Side-chain swaps in a minibinder for a flatworm kinase

The target, a non-specific serine/threonine protein kinase from Platyhelminthes (possibly a single domain of it), presents a site where small alanines and larger hydrophobic side chains lie beside arginines and exposed backbone. A binder has to cover the nonpolar surface without crowding it, while giving partners to the polar groups it buries. All structures and binding outcomes described here come from computation, and none has been measured.

Target sequence: MFMKFNTCREARSVIEQIALSLAAAESALQFEHRDLHWHNVLVRPTRQSKLRYRVGGVSYAVFTEGIQVTIIDFTVSRLCHEGNIVYVDMSESPEIFECEGDYQFDIYRIMRENNGNDWRPFHPSSNLYWLHYLMGKLLNETSYPRRDPDSQPVESELRALYDMVLAGDYNSATQLVSSSFYFDSCRIG

Starting binder, 64 residues: REIVFDVDPKNPSKTPEEVLEMLEEITEAVEEKAESDGETSEFLKSLIDFLQYLLEKVKEELKQ

This is the structural model for those sequences.
């Protein structure tokens, strides 16, 4: 349930908050969301100018643009702590793999193909497919009516990242933020 | 949907008491992560809320 956006800088902030949230959770918990569709990302106003994330001992910061992201609905998520795994065996719910009509439904089939229908092991590339889906919604299906001198450069950088997220040799949100040139400016330690 | 807790092929299930202990340990680890990061991610807060929800569901099963 997204708020209405005005500027593409807000979209950039949302994308960065999602990527760094996923990366931080991957590094701490071997986390996969597994159902990160458009309605599971909430956006609300914040007075904070920056948010901080820690990914495997490295710190990042994101300018908020006055908005803060909350990721919700972990009912099919996977995580691990000290060898204890929490997950949902989605092989027992085959109907989700039969849905069509949106890229969301392709992602469930892609996850199943990549994990061989074995939902216990960690496959962090699923977080990259969901990030790519959300970027597609923000870049291709959302309008940003307020333009300023930064709008075209920001949009161009986001589209370059969008093209690279799946085309690059990244296997996780962690690898994306630690190894992509795009996130160097977010790194603070 | 049923959440599966620790499906090591050699130990395919846990008792509700074992699940409760595991969830408490995971929740504490996420809370410590959120505190050590300083500026709390809304993600970690949201995840803590979910883990606490799972804790309450398991506690209800123990009362049965």
């Amino acid at each position: 349930m997204f708020m209405k956006f005005n500027t593409c800088r807000e979209a950039r902030s949302v994308i960065e908050q999602i990527a760094l949230s996923l990366a931080a959770a991957e590094s701490a918990l071997q986390f996969e969301h597994r159902d990160l569709h458009w309605h599971n990302v909430l956006v609300r106003p914040t007075r904070q100018s920056k948010l901080r994330y820690r990914v495997g001992g490295v710190s990042y910061a994101v300018f908020t643009e006055g908005i803060q992201v909350t990721i919700i609905d972990f009912t099919v998520s996977r995580l691990c702590h000290e060898g204890n795994i929490v997950y949902v065996d989605m092989s027992e719910s085959p109907e989700i793999f039969e849905c069509e009509g949106d890229y969301q439904f392709d992602i469930y089939r892609i996850m199943r193909e990549n994990n061989g229908n074995d939902w216990r092991p960690f496959h962090p590339s699923s977080n990259l497919y969901w990030l790519h889906y959300l970027m597609g919604k923000l870049l291709n299906e959302t309008s940003y009516p307020r333009r300023d001198p930064d709008s075209q450069p920001v949009e161009s950088e986001l589209r370059a990242l969008y093209d690279m997220v799946l085309a690059g040799d990244y296997n996780s949100a962690t690898q994306l933020v630690s190894s992509s040139f795009y996130f160097d400016s977010c790194r603070i330690g | 949907r049923e959440i599966v807790f620790d499906v090591d092929p050699k130990n395919p299930s846990k008792t509700p008491e074992e699940v409760l202990e595991m969830l408490e340990e995971i929740t504490e680890a996420v809370e410590e992560k959120a505190e050590s990061d300083g500026e709390t991610s809304e993600f970690l807060k949201s995840l803590i809320d979910f883990l606490q929800y799972l804790l309450e569901k398991v506690k209800e099963e123990l009362k049965q």

The binder meets the site with an N-terminal loop, two helices and the loop connecting them. Each variant is made from, and compared with, the best design so far, called the reference.

1. What follows from swapping binder lysine 57, a second-helix residue with no steady target contact, to glutamine? Prediction: The modelled interaction is essentially unchanged, and Lys57 stays. Gln57 finds no lasting partner either, so the charge here probably matters little.

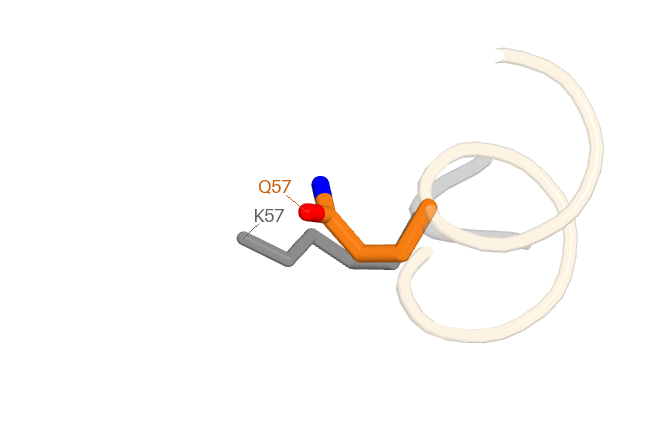
Lysine 57 to glutamine, with the old side chain gray and the new one orange; target residues are blue in these close-ups, though none is near enough to appear here. In every panel, a dashed line is a polar contact in that particular model; the description keeps to bonds found in a majority of the models.

2. Binder serine 41, in the connecting loop, rests against target Tyr53. How does a swap to arginine fare? Prediction: It is predicted to destabilize the complex, and Ser41 is kept. The variant has no reliable placement on the target. A long, charged side chain may simply not fit where serine sits.

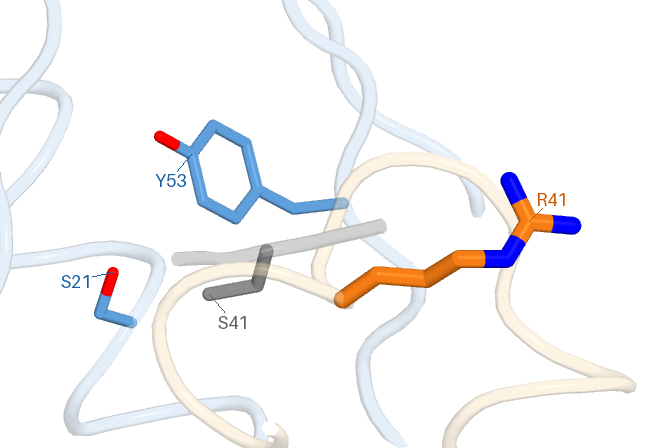
Serine 41 to arginine, with target Ser21 and Tyr53.

3. In the first helix, binder alanine 29 packs against target His81. What happens on changing it to glycine? Prediction: The modelled interaction gets weaker, so Ala29 remains. Gly29 only grazes His81. Binder Ile26 trades target Leu79 for Asn84, and binder Lys33 gains contact with target Leu29 but loses its hydrogen bond to the Arg54 backbone. The methyl group probably helps seat the helix, and glycine also favors helices less.

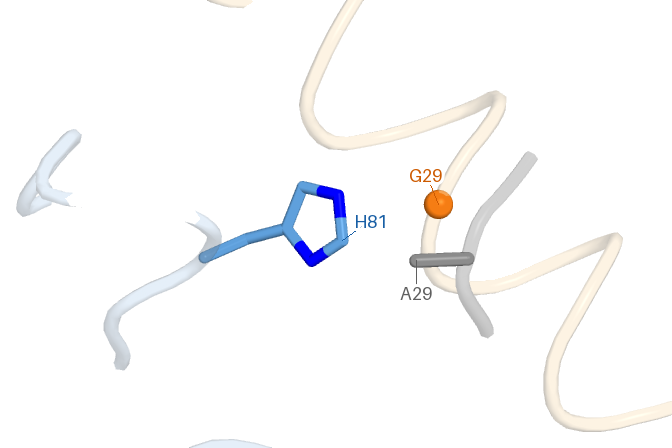
Alanine 29 to glycine, with target His81.

4. One turn earlier, binder isoleucine 26 lies against target Leu79 and His81. What does swapping it to tyrosine do? Prediction: The complex is predicted to be greatly destabilized, and the swap is dropped. No dependable bound arrangement emerges. The likely difficulty is fitting a long ring and its hydroxyl into a space suited to a compact aliphatic group.

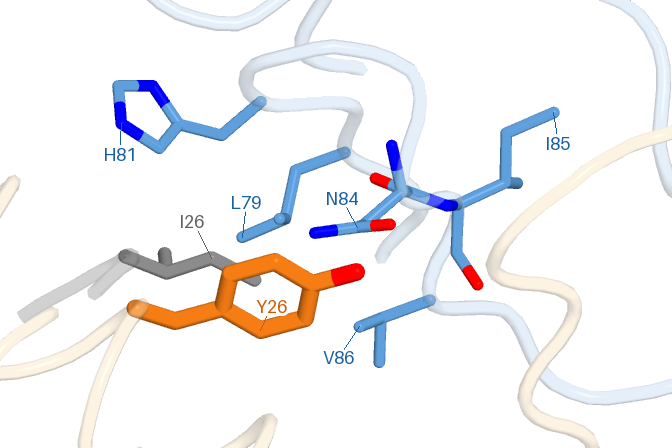
Isoleucine 26 to tyrosine, with target Leu79, His81, Asn84, Ile85 and Val86.

5. Binder phenylalanine 50, in the second helix, covers target Phe74 and Thr75. How does the complex respond to isoleucine here? Prediction: The modelled interaction gets much weaker, and Phe50 is retained. With the binder's position uncertain, new contacts cannot be described. Isoleucine is hydrophobic too, but plausibly lacks the reach and flat face needed to meet Phe74.

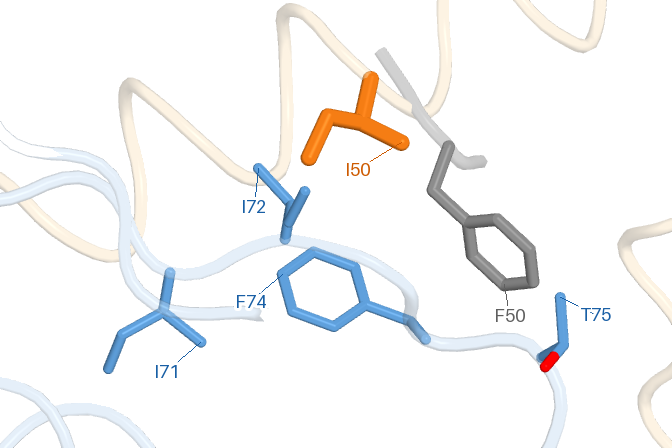
Phenylalanine 50 to isoleucine, with target Ile71, Ile72, Phe74 and Thr75.

6. Binder leucine 44, near the start of the second helix, has no steady contact with the target. What comes of swapping it to phenylalanine? Prediction: This is predicted to stabilize the complex, and the variant becomes the reference. Phe44 lies across target Ala24, Ala25 and Ala28. Alanines leave a shallow nonpolar patch on a helix, and the ring seems to cover surface that leucine could not reach.

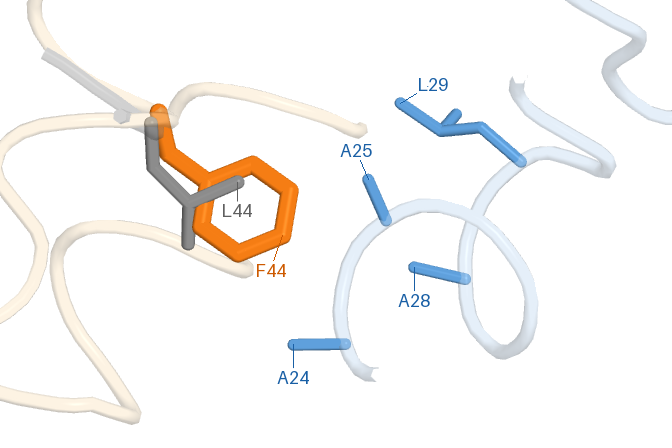
Leucine 44 to phenylalanine, with target Ala24, Ala25, Ala28 and Leu29.

7. In the N-terminal loop, binder aspartate 6 forms a backbone hydrogen bond with target Ile85. What is the effect of changing it to glutamate? Prediction: Modelled binding holds level, and Asp6 stays. Glu6 keeps the backbone bond and also meets target Arg120, packing against it and forming a salt bridge. Such a pair may gain little because both charges already interact well with water.

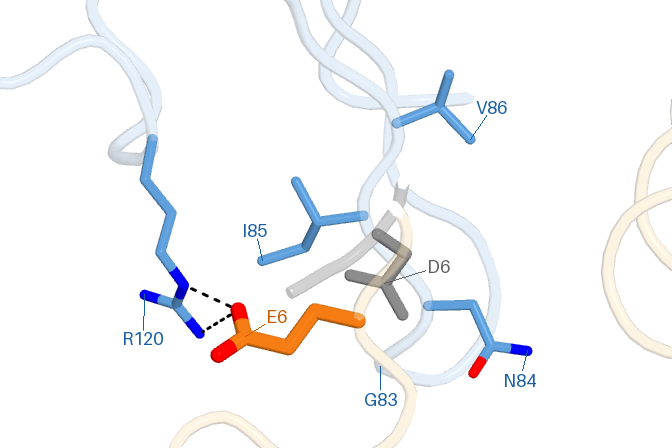
Aspartate 6 to glutamate, with target Gly83, Asn84, Ile85, Val86 and Arg120.

8. Further along that loop, binder aspartate 8 just brushes target Arg120. How does a swap to tyrosine turn out? Prediction: The predicted stability hardly moves, and the reference stands. Tyr8 has no steady contact, but the binder shifts. Its Phe5 gains target Val76, Met90 and Ile96, while its Val4 stops packing on Tyr87 and its Asp6 loses the backbone bond to Ile85. These gains and losses may cancel.

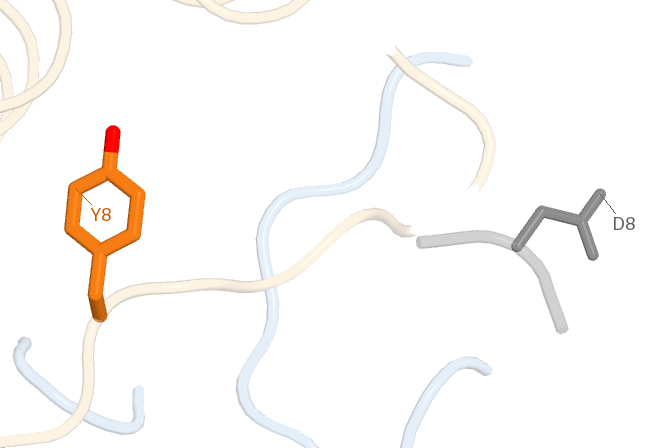
Aspartate 8 to tyrosine, with the old binder overlaid on the new pose and no target residue near enough to draw.

9. Binder phenylalanine 43, in the second helix, nestles among target Ser21, Ala25, Phe31, Ile71 and Phe74. What happens when it becomes leucine? Prediction: The modelled interaction gets stronger, and Leu43 joins Phe44 in the reference. Leucine touches the same residues, while the connecting loop gains hydrogen bonds: binder Gly38 and Thr40 pair backbone to backbone with target Tyr53 and Arg52, respectively, and binder Ser41 bonds to target Ser21. The smaller side chain probably lets the loop settle against the target's strand.

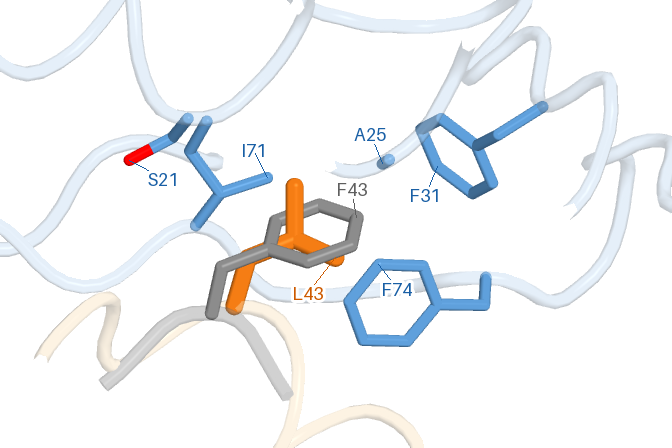
Phenylalanine 43 to leucine, with target Ser21, Ala25, Phe31, Ile71 and Phe74.

10. In this reference, binder aspartate 37 of the connecting loop only skims target Arg54. What does a swap to glutamine bring? Prediction: It is predicted to destabilize the complex and is not kept. Gln37 packs against Arg54 and bonds to its backbone, but binder Lys33 loses its own bond there, turning to target Ala28 and Leu29. Binder Ile26 leaves target Leu79 and His81 for Asn84. The local gain appears to come at the expense of the first helix's fit.

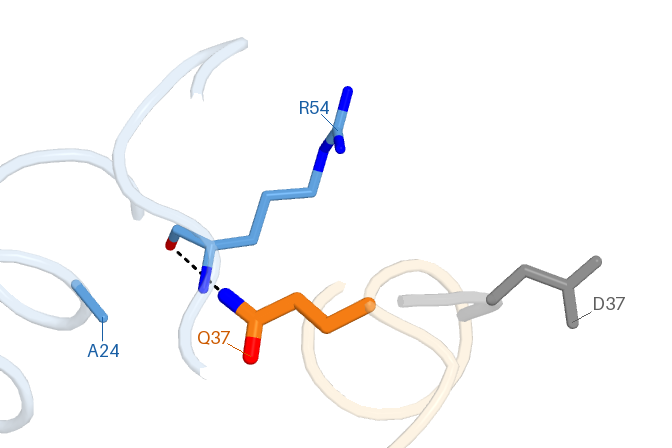
Aspartate 37 to glutamine, with target Ala24 and Arg54 and the old binder overlaid on the new pose.

11. Binder leucine 47, in the second helix, touches target Phe74 and Leu79. How does phenylalanine perform in its place? Prediction: A much weaker modelled interaction results, so Leu47 stays. The variant cannot be placed on the target with confidence. Leucine presumably fills this space already, leaving no room for a rigid ring.

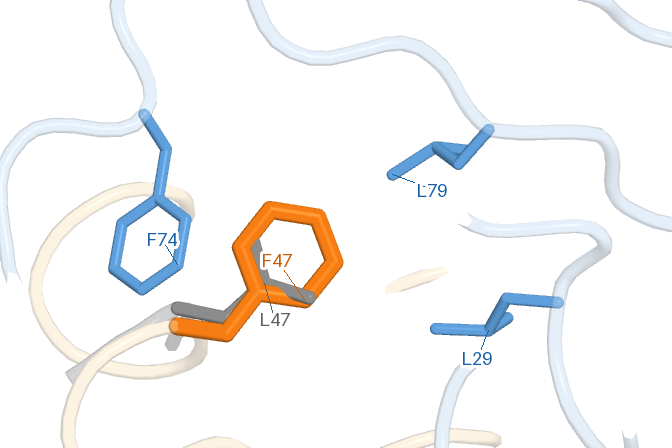
Leucine 47 to phenylalanine, with target Leu29, Phe74 and Leu79.

12. In the connecting loop, binder threonine 40 leans on target Leu51 and hydrogen bonds to the Arg52 backbone. What follows from swapping it to serine? Prediction: The swap is predicted to stabilize the complex and is carried forward with Leu43 and Phe44. Ser40 preserves those contacts and also packs against Arg52, while binder Ser41 now packs against target Ser21. Removing the methyl while keeping the hydroxyl may allow a closer fit.

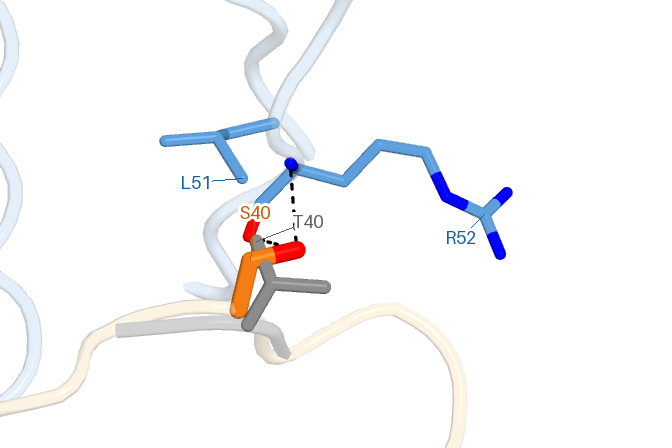
Threonine 40 to serine, with target Leu51 and Arg52.

13. With Ser40 in place, binder aspartate 37 forms a salt bridge with target Arg52. How does the swap to glutamine fare in this setting? Prediction: Again the modelled interaction gets weaker, and Asp37 remains. Gln37 contacts Arg54 as before, and binder Ile26 again loses target Leu79 and His81. Binder Lys33 gives up its Arg54 bond and touches target Leu29. A new salt bridge from binder Arg1 to target Asp35 does not compensate. The repeated pattern suggests that glutamine unseats the first helix.

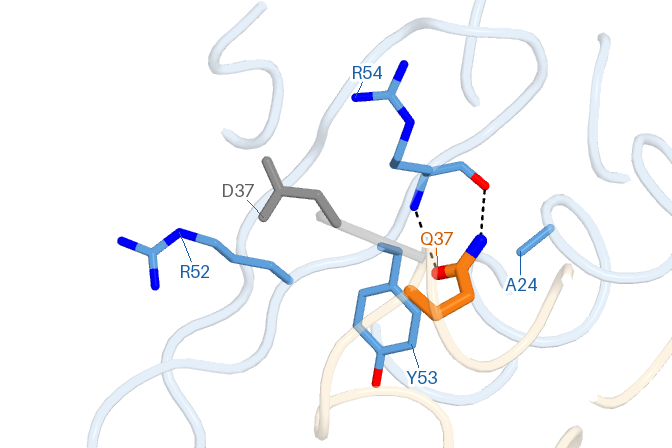
Aspartate 37 to glutamine, with target Ala24, Arg52, Tyr53 and Arg54 and the old binder overlaid on the new pose.

14. Binder phenylalanine 50 still covers target Phe74 and Thr75. What does changing it to tyrosine do? Prediction: The modelled interaction stays about the same, and Phe50 is kept. Tyr50 holds the same contacts, and binder Phe44 additionally reaches target Leu29. Taken with the isoleucine variant, this suggests that the ring matters and a hydroxyl is merely tolerated.

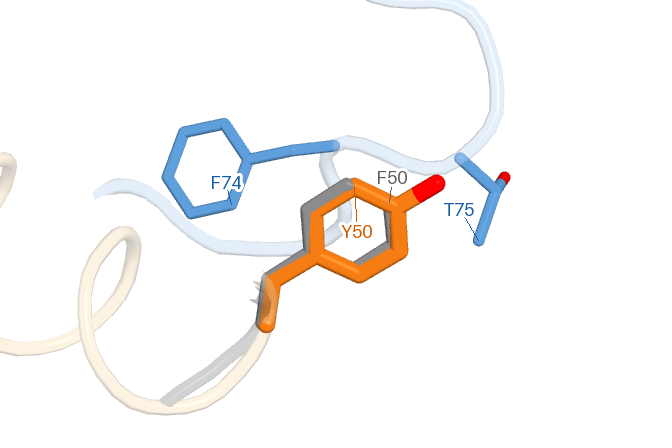
Phenylalanine 50 to tyrosine, with target Phe74 and Thr75.

15. What happens if binder aspartate 37, paired with target Arg52, is swapped to glutamate? Prediction: No clear change in stability is predicted, so Asp37 stays. Glu37 loses the salt bridge and makes only glancing contact with Arg54. The bridge therefore looks dispensable, and glutamine's penalty more likely arises from the rearrangement that accompanies it.

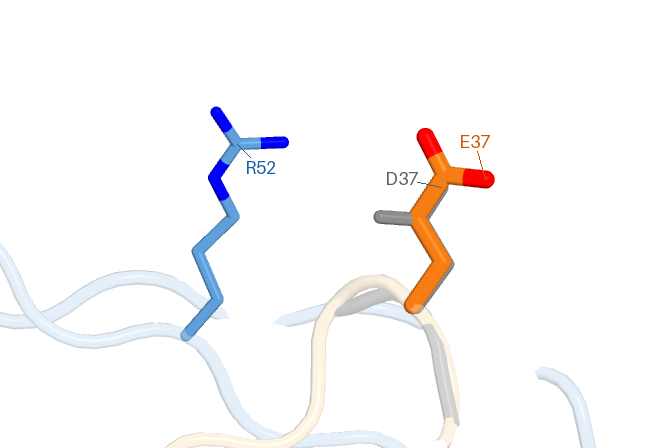
Aspartate 37 to glutamate, with target Arg52.

16. Binder valine 4, in the N-terminal loop, packs against target Tyr87 and shares a backbone hydrogen bond with it. How does serine compare? Prediction: Modelled binding is about equal, and Val4 remains. Ser4 keeps both the packing and the bond, suggesting that this position works mainly through its backbone.

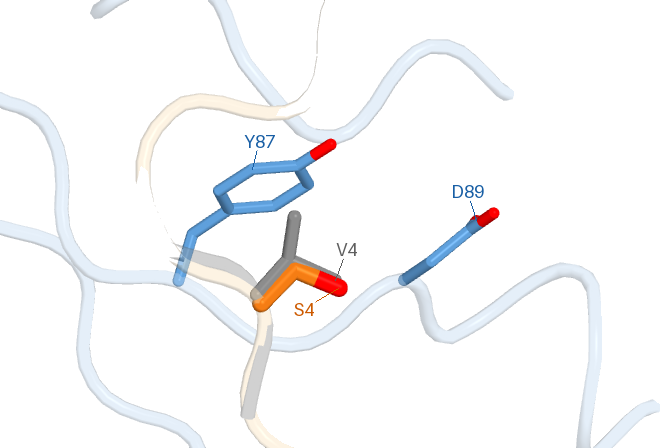
Valine 4 to serine, with target Tyr87 and Asp89.

The best design overall is variant 12, which combines leucine 44 to phenylalanine, phenylalanine 43 to leucine and threonine 40 to serine. Its interface is modelled with confidence, and its predicted interaction is much stronger than that of the starting binder.

Final binder: REIVFDVDPKNPSKTPEEVLEMLEEITEAVEEKAESDGESSELFKSLIDFLQYLLEKVKEELKQ

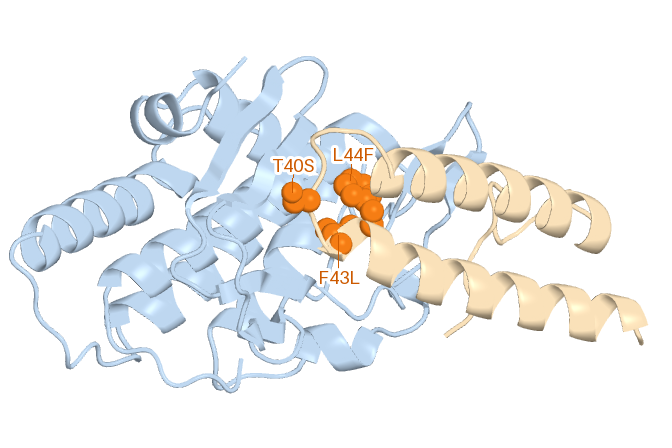
The whole final complex, with the target pale blue, the binder pale orange and side chains that differ from the start as orange spheres.

For this target, the predictions favor a hydrophobic core sized position by position. On the binder's second helix, that means leucine at 43 among target Phe31, Ile71 and Phe74, phenylalanine at 44 over the alanine patch, leucine at 47, and an aromatic ring at 50 against target Phe74 and Thr75. On the first helix, they favor keeping Ile26 and Ala29 against target His81, with Lys33 bonded to the target's Arg54 backbone.

In the connecting loop, they favor small serines at 40 and 41, close backbone pairing with target Arg52 and Tyr53, and either acidic residue at 37. Binder positions 4, 6, 8 and 57 tolerate the swaps tried, and an extra salt bridge alone brings no assured gain. The predictions argue against tyrosine at 26, glycine at 29, glutamine at 37, arginine at 41, phenylalanine at 47 and isoleucine at 50.